Editing a minibinder against a protein-L-isoaspartate O-methyltransferase

The target was protein-L-isoaspartate O-methyltransferase from an unclassified Frankia.

Target sequence: MPASTQASIALLHTAMVDLVLAKEPVSAPVVAALRAVPRDLFLPDAGTEEAYKDDAVVTKWDVYGAPLSAVSRPSTVAATLEQLRVEPGQRILEIGSGGYTAALLAELTGPTGHVTTIDIDQSVVHRTHACLDKAGYTDVTALINDGYFGFPLRAPYDRLRR

Starting binder: MKFILNKKELEEFLKLFGLRKVSEVEDPNYEYEVEIFPEDDGDSFILKISDQDKNMVVINFKFES

This is the structural model for those sequences.
């Protein structure tokens, strides 16, 4: 990636956060999370300008072209994170995410917390895992799951320790 | 909207959404806080389930077309 392109992405990222701050009353931890997570890496098929606009970005369509999956607009994500009142050290299971929100939750829960994201759709989980790895969120667990879950994933942890 | 459920009540509540939950807590009076709020996009809701041990489940639902 050219150095001028990296500088442009950084400017777009900063502008996105400034726009969210203008629209939403967001706390310092949520602002820090928005600044840390490279939204464009979760939207590899979108242009970088599109990724950083305060708009939803569709990531999957059905056979008729109707949206099946999208990454929510940054201001919506910020408002949701505020209402969740995430605390450091929490263990969070999220369902139906595309990876971007999982990365933000990982920033908010910090090194003593843990984030697991699940979806029934294998293609969504594979894409989510790839995006998380590329963005450096290797401690986030992405799993295929049909809505049968332990609260919190205690049984899988016991198996994984072996 | 916030409300408190015990284990059995939470399991019955989740069935309304087609979800299943396996809880390793054996106390039938153990409490879960459930909060439901709309996202500001107008057609989706967040279901937040918290327990007493720093665990949280977050589910995004779309209920209207």
């Amino acid at each position: 990636m050219p150095a001028s392109t990296q500088a442009s992405i950084a400017l777009l990222h900063t502008a996105m956060v400034d726009l969210v701050l203008a629209k939403e009353p967001v706390s310092a931890p949520v602002v820090a999370a928005l600044r840390a997570v490279p939204r464009d890496l979760f939207l590899p098929d979108a242009g970088t300008e599109e990724a950083y606009k305060d708009d939803a970005v569709v990531t999957k369509w059905d056979v008729y072209g109707a949206p099946l999956s999208a990454v929510s607009r940054p201001s919506t994500v910020a408002a949701t994170l505020e209402q969740l009142r995430v605390e450091p050290g929490q263990r969070i299971l999220e369902i139906g995410s595309g990876g971007y929100t999982a990365a933000l939750l990982a920033e908010l829960t910090g090194p003593t917390g843990h984030v697991t994201t699940i979806d029934i759709d294998q293609s969504v989980v594979h894409r989510t895992h790839a995006c998380l790895d590329k963005a450096g969120y290797t401690d986030v667990t992405a799993l295929i799951n049909d809505g049968y879950f332990g609260f919190p994933l205690r049984a899988p942890y016991d198996r994984l320790r072996r | 909207m916030k409300f408190i459920l015990n284990k059995k009540e939470l399991e019955e509540f989740l069935k309304l959404f087609g979800l299943r939950k396996v809880s390793e807590v054996e106390d039938p009076n153990y409490e879960y806080e459930v909060e439901i709020f709309p996202e500001d996009d107008g057609d989706s809701f967040i279901l937040k389930i918290s327990d007493q041990d720093k665990n949280m489940v977050v589910i995004n639902f779309k209920f209207e077309s």

All structures and binding effects here are computed predictions, not measurements.

The first variant changed binder R to K at position 20, E to D at 24, E to K at 39 and D to M at 51. It ranked lower than the template, meaning the best design so far, and was dropped. Position 20 lost its backbone hydrogen bonds to target G147 and F149, and position 39 its bond to target T80.

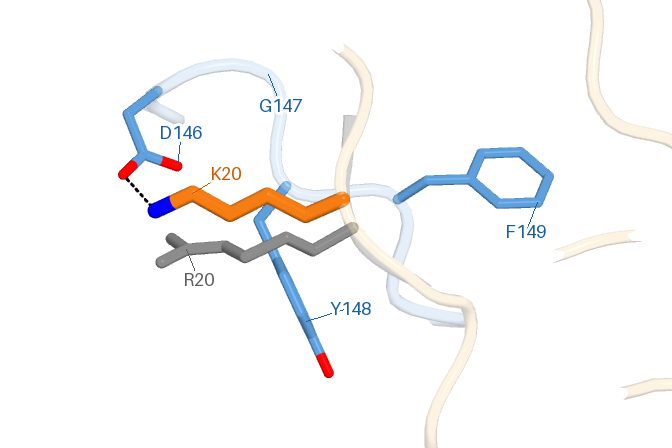
R to K at position 20 near target G147 and F149, with the old side chain gray, the new orange and target residues blue. In every panel, a dashed line is a polar contact in that particular model; a bond that most other predictions lack is treated as absent in the text.

Changing V to F at position 22 and D to N at 40 left the rank about level and the template in place. N40 turned a like-charge encounter with target E24 into a hydrogen bond, but F22 lost valine's backbone bonds to target F149 and F151. The effects may have cancelled.

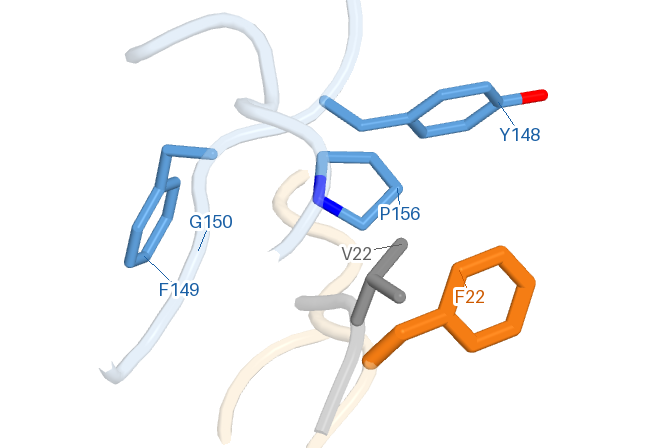
V to F at position 22 near target Y148 and F149.

A variant with L to F at position 19, R to K at 20, Y to R at 32 and D to S at 51 ranked lower. The binder shifted, placing F19 and K20 against target R162. Positions 32 and 51 both left target F151, with R32 forming a salt bridge to target D158 instead.

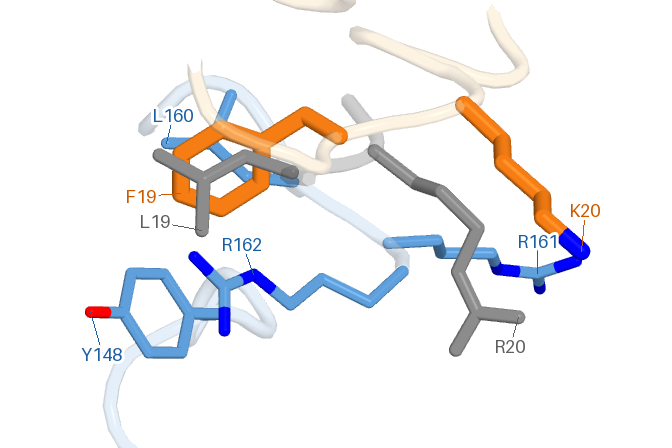
R to K at position 20 and L to F at 19 near target R161 and R162, with the old binder overlaid on the new pose.

Together, L to S at position 19 and K to W at 21 were expected to make little difference and were not kept. In a shifted pose, W21 met target L153, whereas lysine had lain against target F149 and F151.

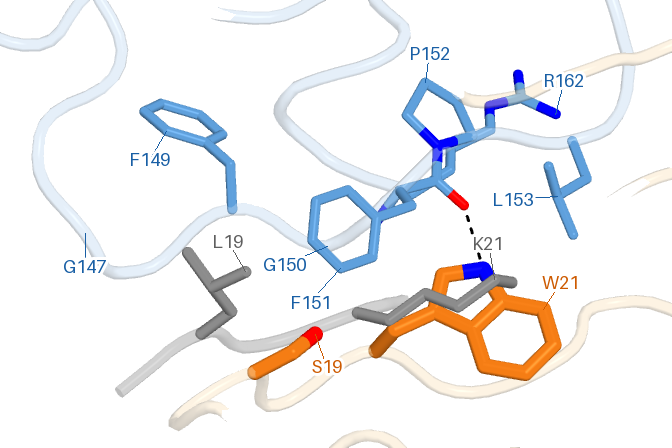
K to W at position 21 and L to S at 19 near target F149, F151 and L153.

Pairing F to L at position 37 with S to R at 50 was expected to hurt greatly. The ring had spanned T80, Q83 and L84 on a target helix, while the smaller leucine reached only Q83. R50 offered little contact in return.

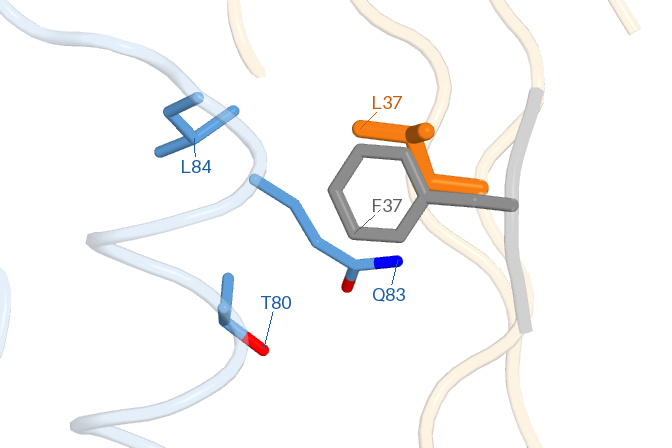
F to L at position 37 near target T80, Q83 and L84.

With K to Y at position 2, Y to F at 32, E to Q at 39 and I to F at 46, the design ranked far lower. F46 covered target T80, Q83 and L84, but binder F37 lost T80 and L84, suggesting that the rings competed for space. Position 32 also lost target F151.

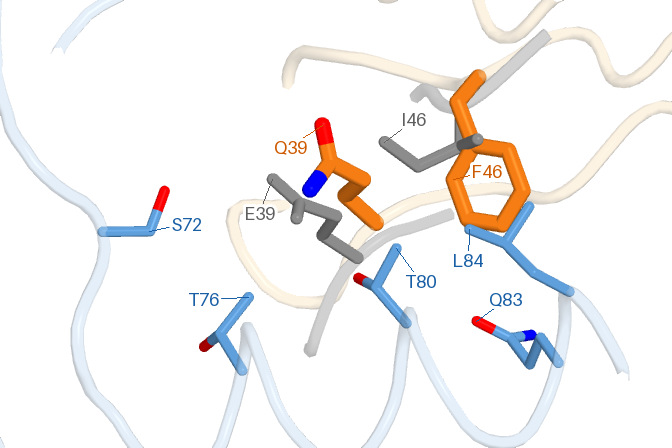
I to F at position 46 and E to Q at 39 near target T76, T80 and L84.

Combining K to Q at position 21, E to V at 35, I to K at 46 and S to L at 50 lowered the rank sharply. The binder moved, Q21 lost lysine's contacts with target F149 and F151, and binder R20 lost its backbone bonds to the target.

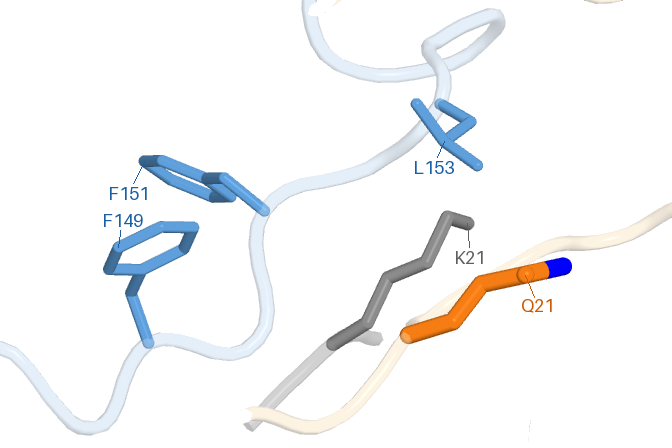
K to Q at position 21 near target F149 and F151.

A variant with F to L at position 37, E to R at 39, D to N at 40 and N to Y at 60 ranked higher and became the template. The longer R39 hydrogen bonded to target S72 as well as T80. Neutral N40 bonded to target E24, plausibly relieving repulsion, and Y60 bonded to target E94 from a previously almost idle position. L37 again covered less of the helix. Both L37 and N40 had appeared in discarded variants, a reminder that a group's outcome does not judge each member.

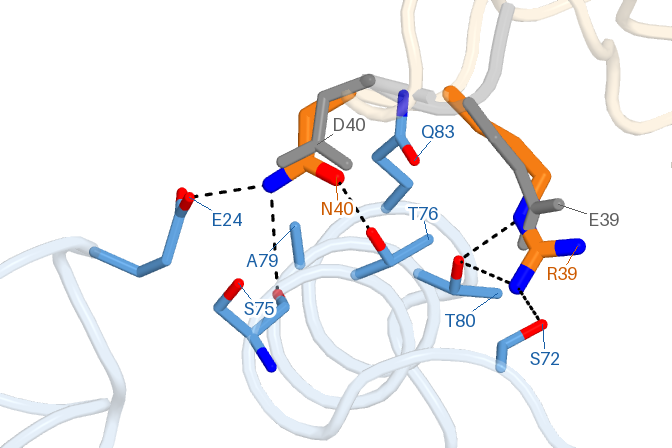
D to N at position 40 and E to R at 39 near target E24, S72 and T80.

Next, K to P at position 54 and Y to H at 60 ranked far lower than the new template. P54 kept the backbone bond to target R91, but the shorter H60 lost target E94 and the pose changed. Tyrosine's reach may have mattered, though proline could also have strained its loop.

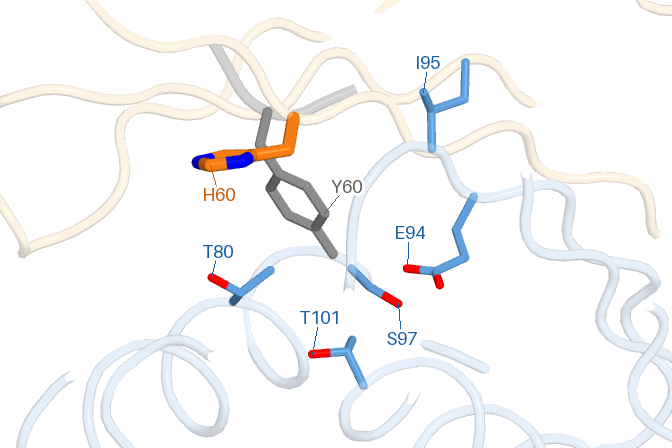
Y to H at position 60 near target E94 and I95.

The edits R to K at position 20, R to L at 39, V to I at 58 and Y to K at 60 were jointly expected to hurt. I58 gained contact with target I92 and L105, but the repositioned binder lost hydrogen bonds to target G147, F149, T80 and E94. Extra hydrophobic contact apparently did not compensate.

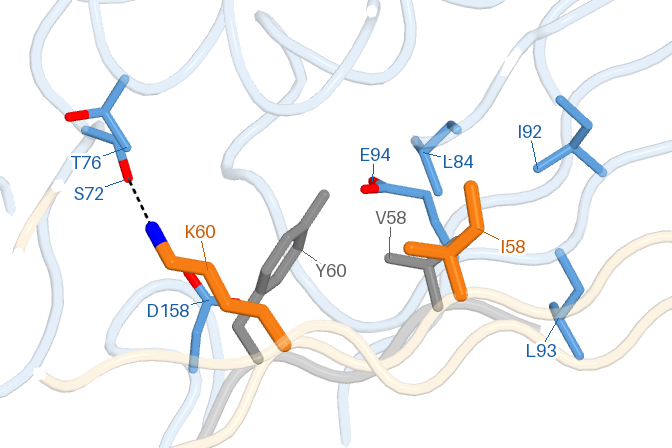
V to I at position 58 and Y to K at 60 near target S72, I92 and E94.

After L to Q at position 19 and N to T at 40, the rank was about the same, so the template stayed. T40 kept the bond to target T76 and exchanged target E24 for A79. Q19 only grazed target G147 and F149, where leucine had rested.

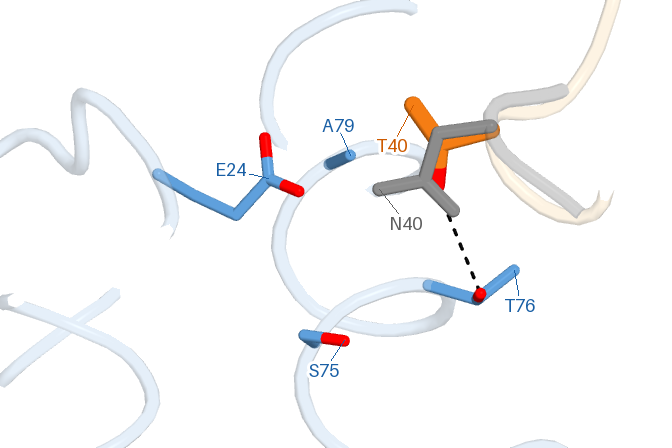
N to T at position 40 near target E24, T76 and A79.

Changing R to Q at position 20, L to F at 37, K to V at 54 and N to Q at 55 was expected to hurt badly. Although F37 regained target L84, the binder slid so that Q20 paired with target R161 instead of G147 and F149. Q55 lost asparagine's bond to target R91 and its contact with F151.

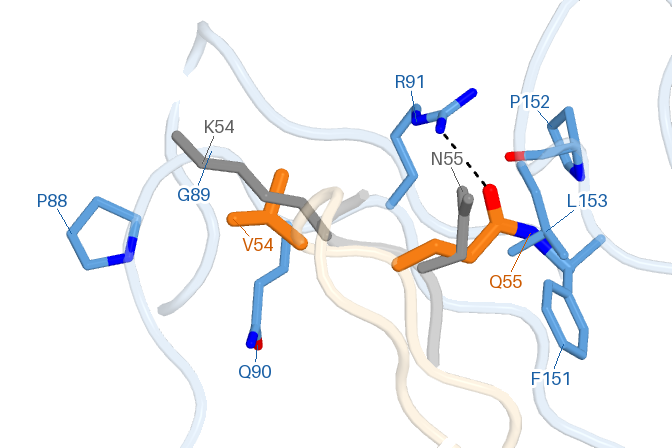
N to Q at position 55 and K to V at 54 near target Q90, R91 and F151.

With K to D at position 48 and V to W at 57, the variant ranked lower. Aspartate could not replace lysine as a hydrogen bond donor to the backbone of target L84. Despite its size, W57 lost valine's contacts with target F151 and L153.

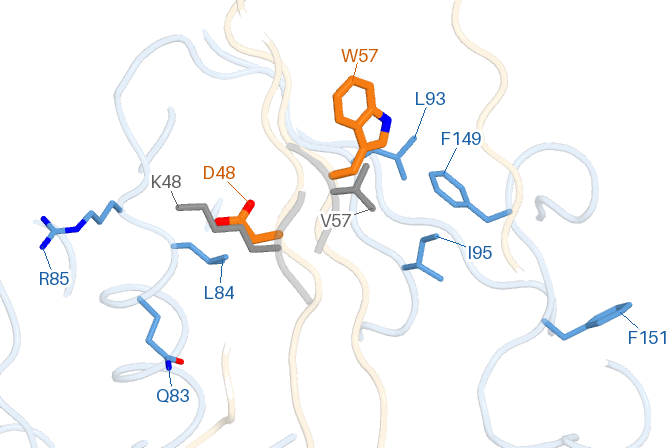
V to W at position 57 and K to D at 48 near target L84, L93 and F151.

Combining R to L at position 20, R to E at 39, K to Q at 54 and N to W at 55 lowered the rank. Q54 added a bond to the backbone of target P88, but L20 and W55 nearly left the interface, and position 39 lost target S72.

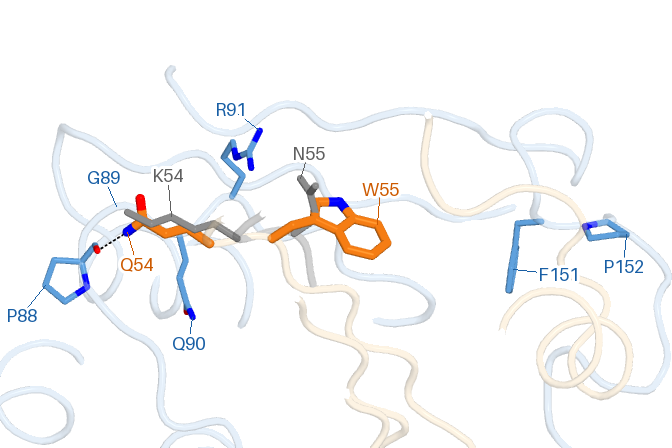
K to Q at position 54 and N to W at 55 near target P88 and R91.

Together, L to F at position 19 and K to F at 21 were expected to help, and both entered the template. Each kept the old contacts, including target F149, while F19 added target I95 and F21 added G150. The rings probably suited this nonpolar, aromatic patch. F19 had earlier landed elsewhere in a lower-ranked variant, so its value seemed to depend on the accompanying edits.

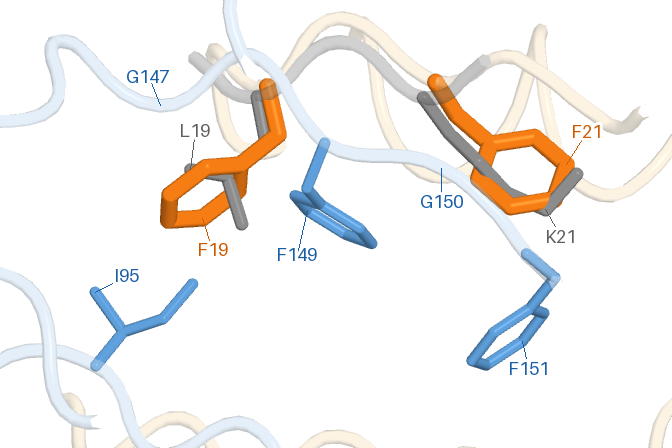
L to F at position 19 and K to F at 21 near target I95, F149 and F151.

A variant with L to Y at position 14, R to Y at 39, K to E at 48 and I to L at 59 ranked far lower. Y14 gained a hydrogen bond to the backbone of target F149, but Y39 gave up those to target S72 and T80, and E48 the one to target L84.

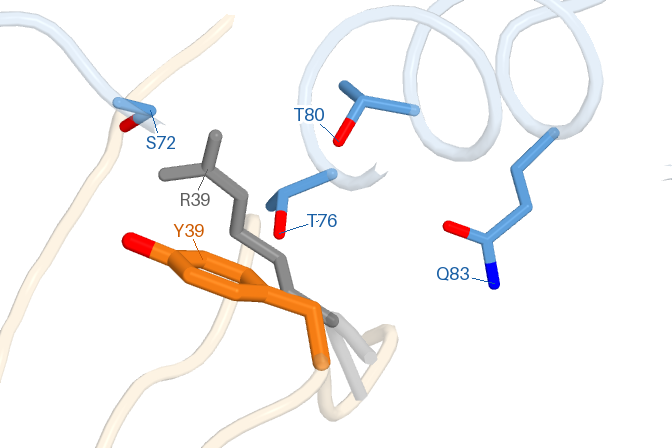
R to Y at position 39 near target S72, T76 and T80.

Changing V to L at position 22, S to M at 23, M to E at 56 and V to M at 58 sent the rank far lower. The binder could not be placed reliably, leaving no new contacts to interpret. M56 had lain against target L84 and I92, where a charge would probably be costly.

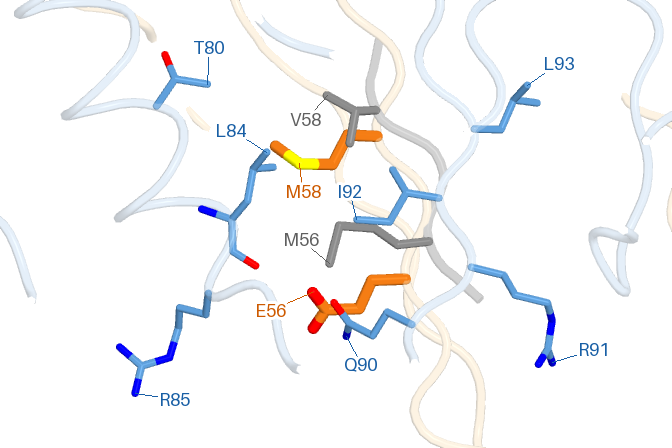
M to E at position 56 and V to M at 58 near target L84 and I92, with the variant overlaid on the template's pose.

Pairing R to I at position 20 with K to E at 48 was expected to hurt greatly. I20 kept the backbone bonds but lost the salt bridge that arginine made to target D146 in this template, while E48 lost the bond to target L84. Preserving backbone pairing was apparently not enough.

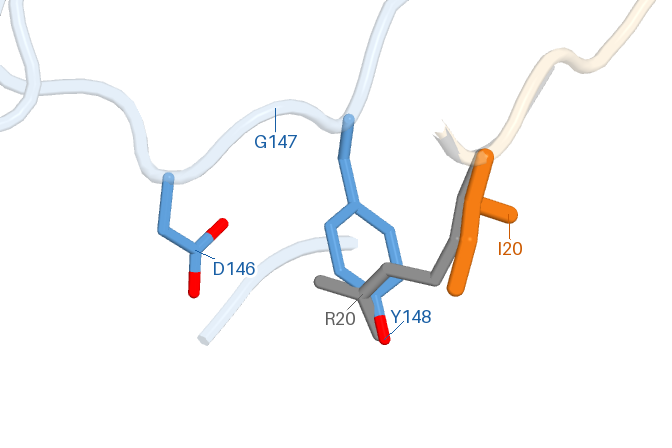
R to I at position 20 near target D146, G147 and Y148.

With D to L at position 41 and K to Y at 54, the design ranked lower. Y54 kept lysine's contacts and L41 made no lasting ones, so the edited sites explained little. Elsewhere, binder N40 lost its bond to target E24.

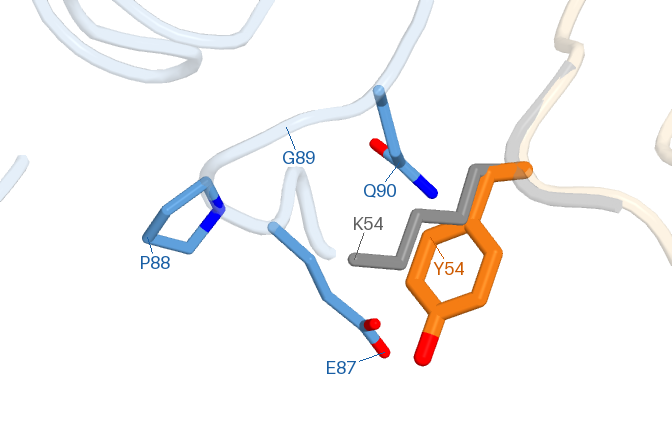
K to Y at position 54 near target P88, G89 and Q90.

The best design carried F19, F21, L37, R39, N40 and Y60. It ranked higher than the start, and its interface was predicted with confidence.

Final binder: MKFILNKKELEEFLKLFGFRFVSEVEDPNYEYEVEILPRNDGDSFILKISDQDKNMVVIYFKFES

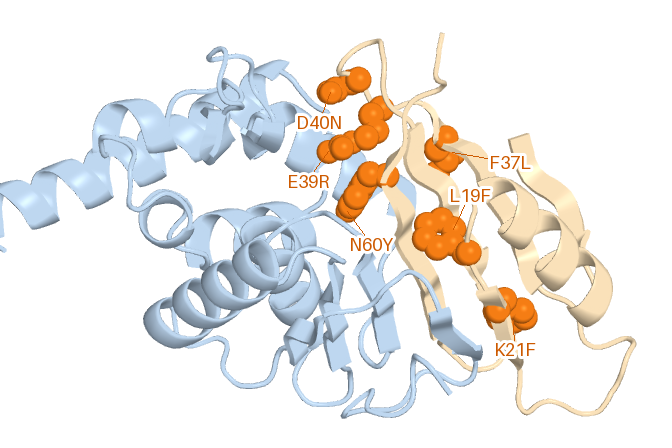
The final complex, with the target pale blue, the binder pale orange and side chains that differ from the start as orange spheres.

The predictions favored a binder that paired its backbone with two target strands: positions 20 and 22 with target G147 to F151, and positions 54, 56 and 58 with target R91 to I95. Around these they favored hydrophobic side chains, with binder F19, F21 and Y32 around target F149 and F151, M56 against target L84 and I92, and compact valines at 22, 57 and 58.

The favored polar residues had specific partners: binder R20 with target D146, R39 with target S72 and T80, neutral N40 with target E24, K48 with the backbone of target L84, N55 with target R91 and Y60 with target E94. The predictions argued against replacing R20, placing acids at 48 or 56, enlarging 55 or 57, or trading strand pairing for new contacts. Since every variant combined edits, each single-position preference remained an inference.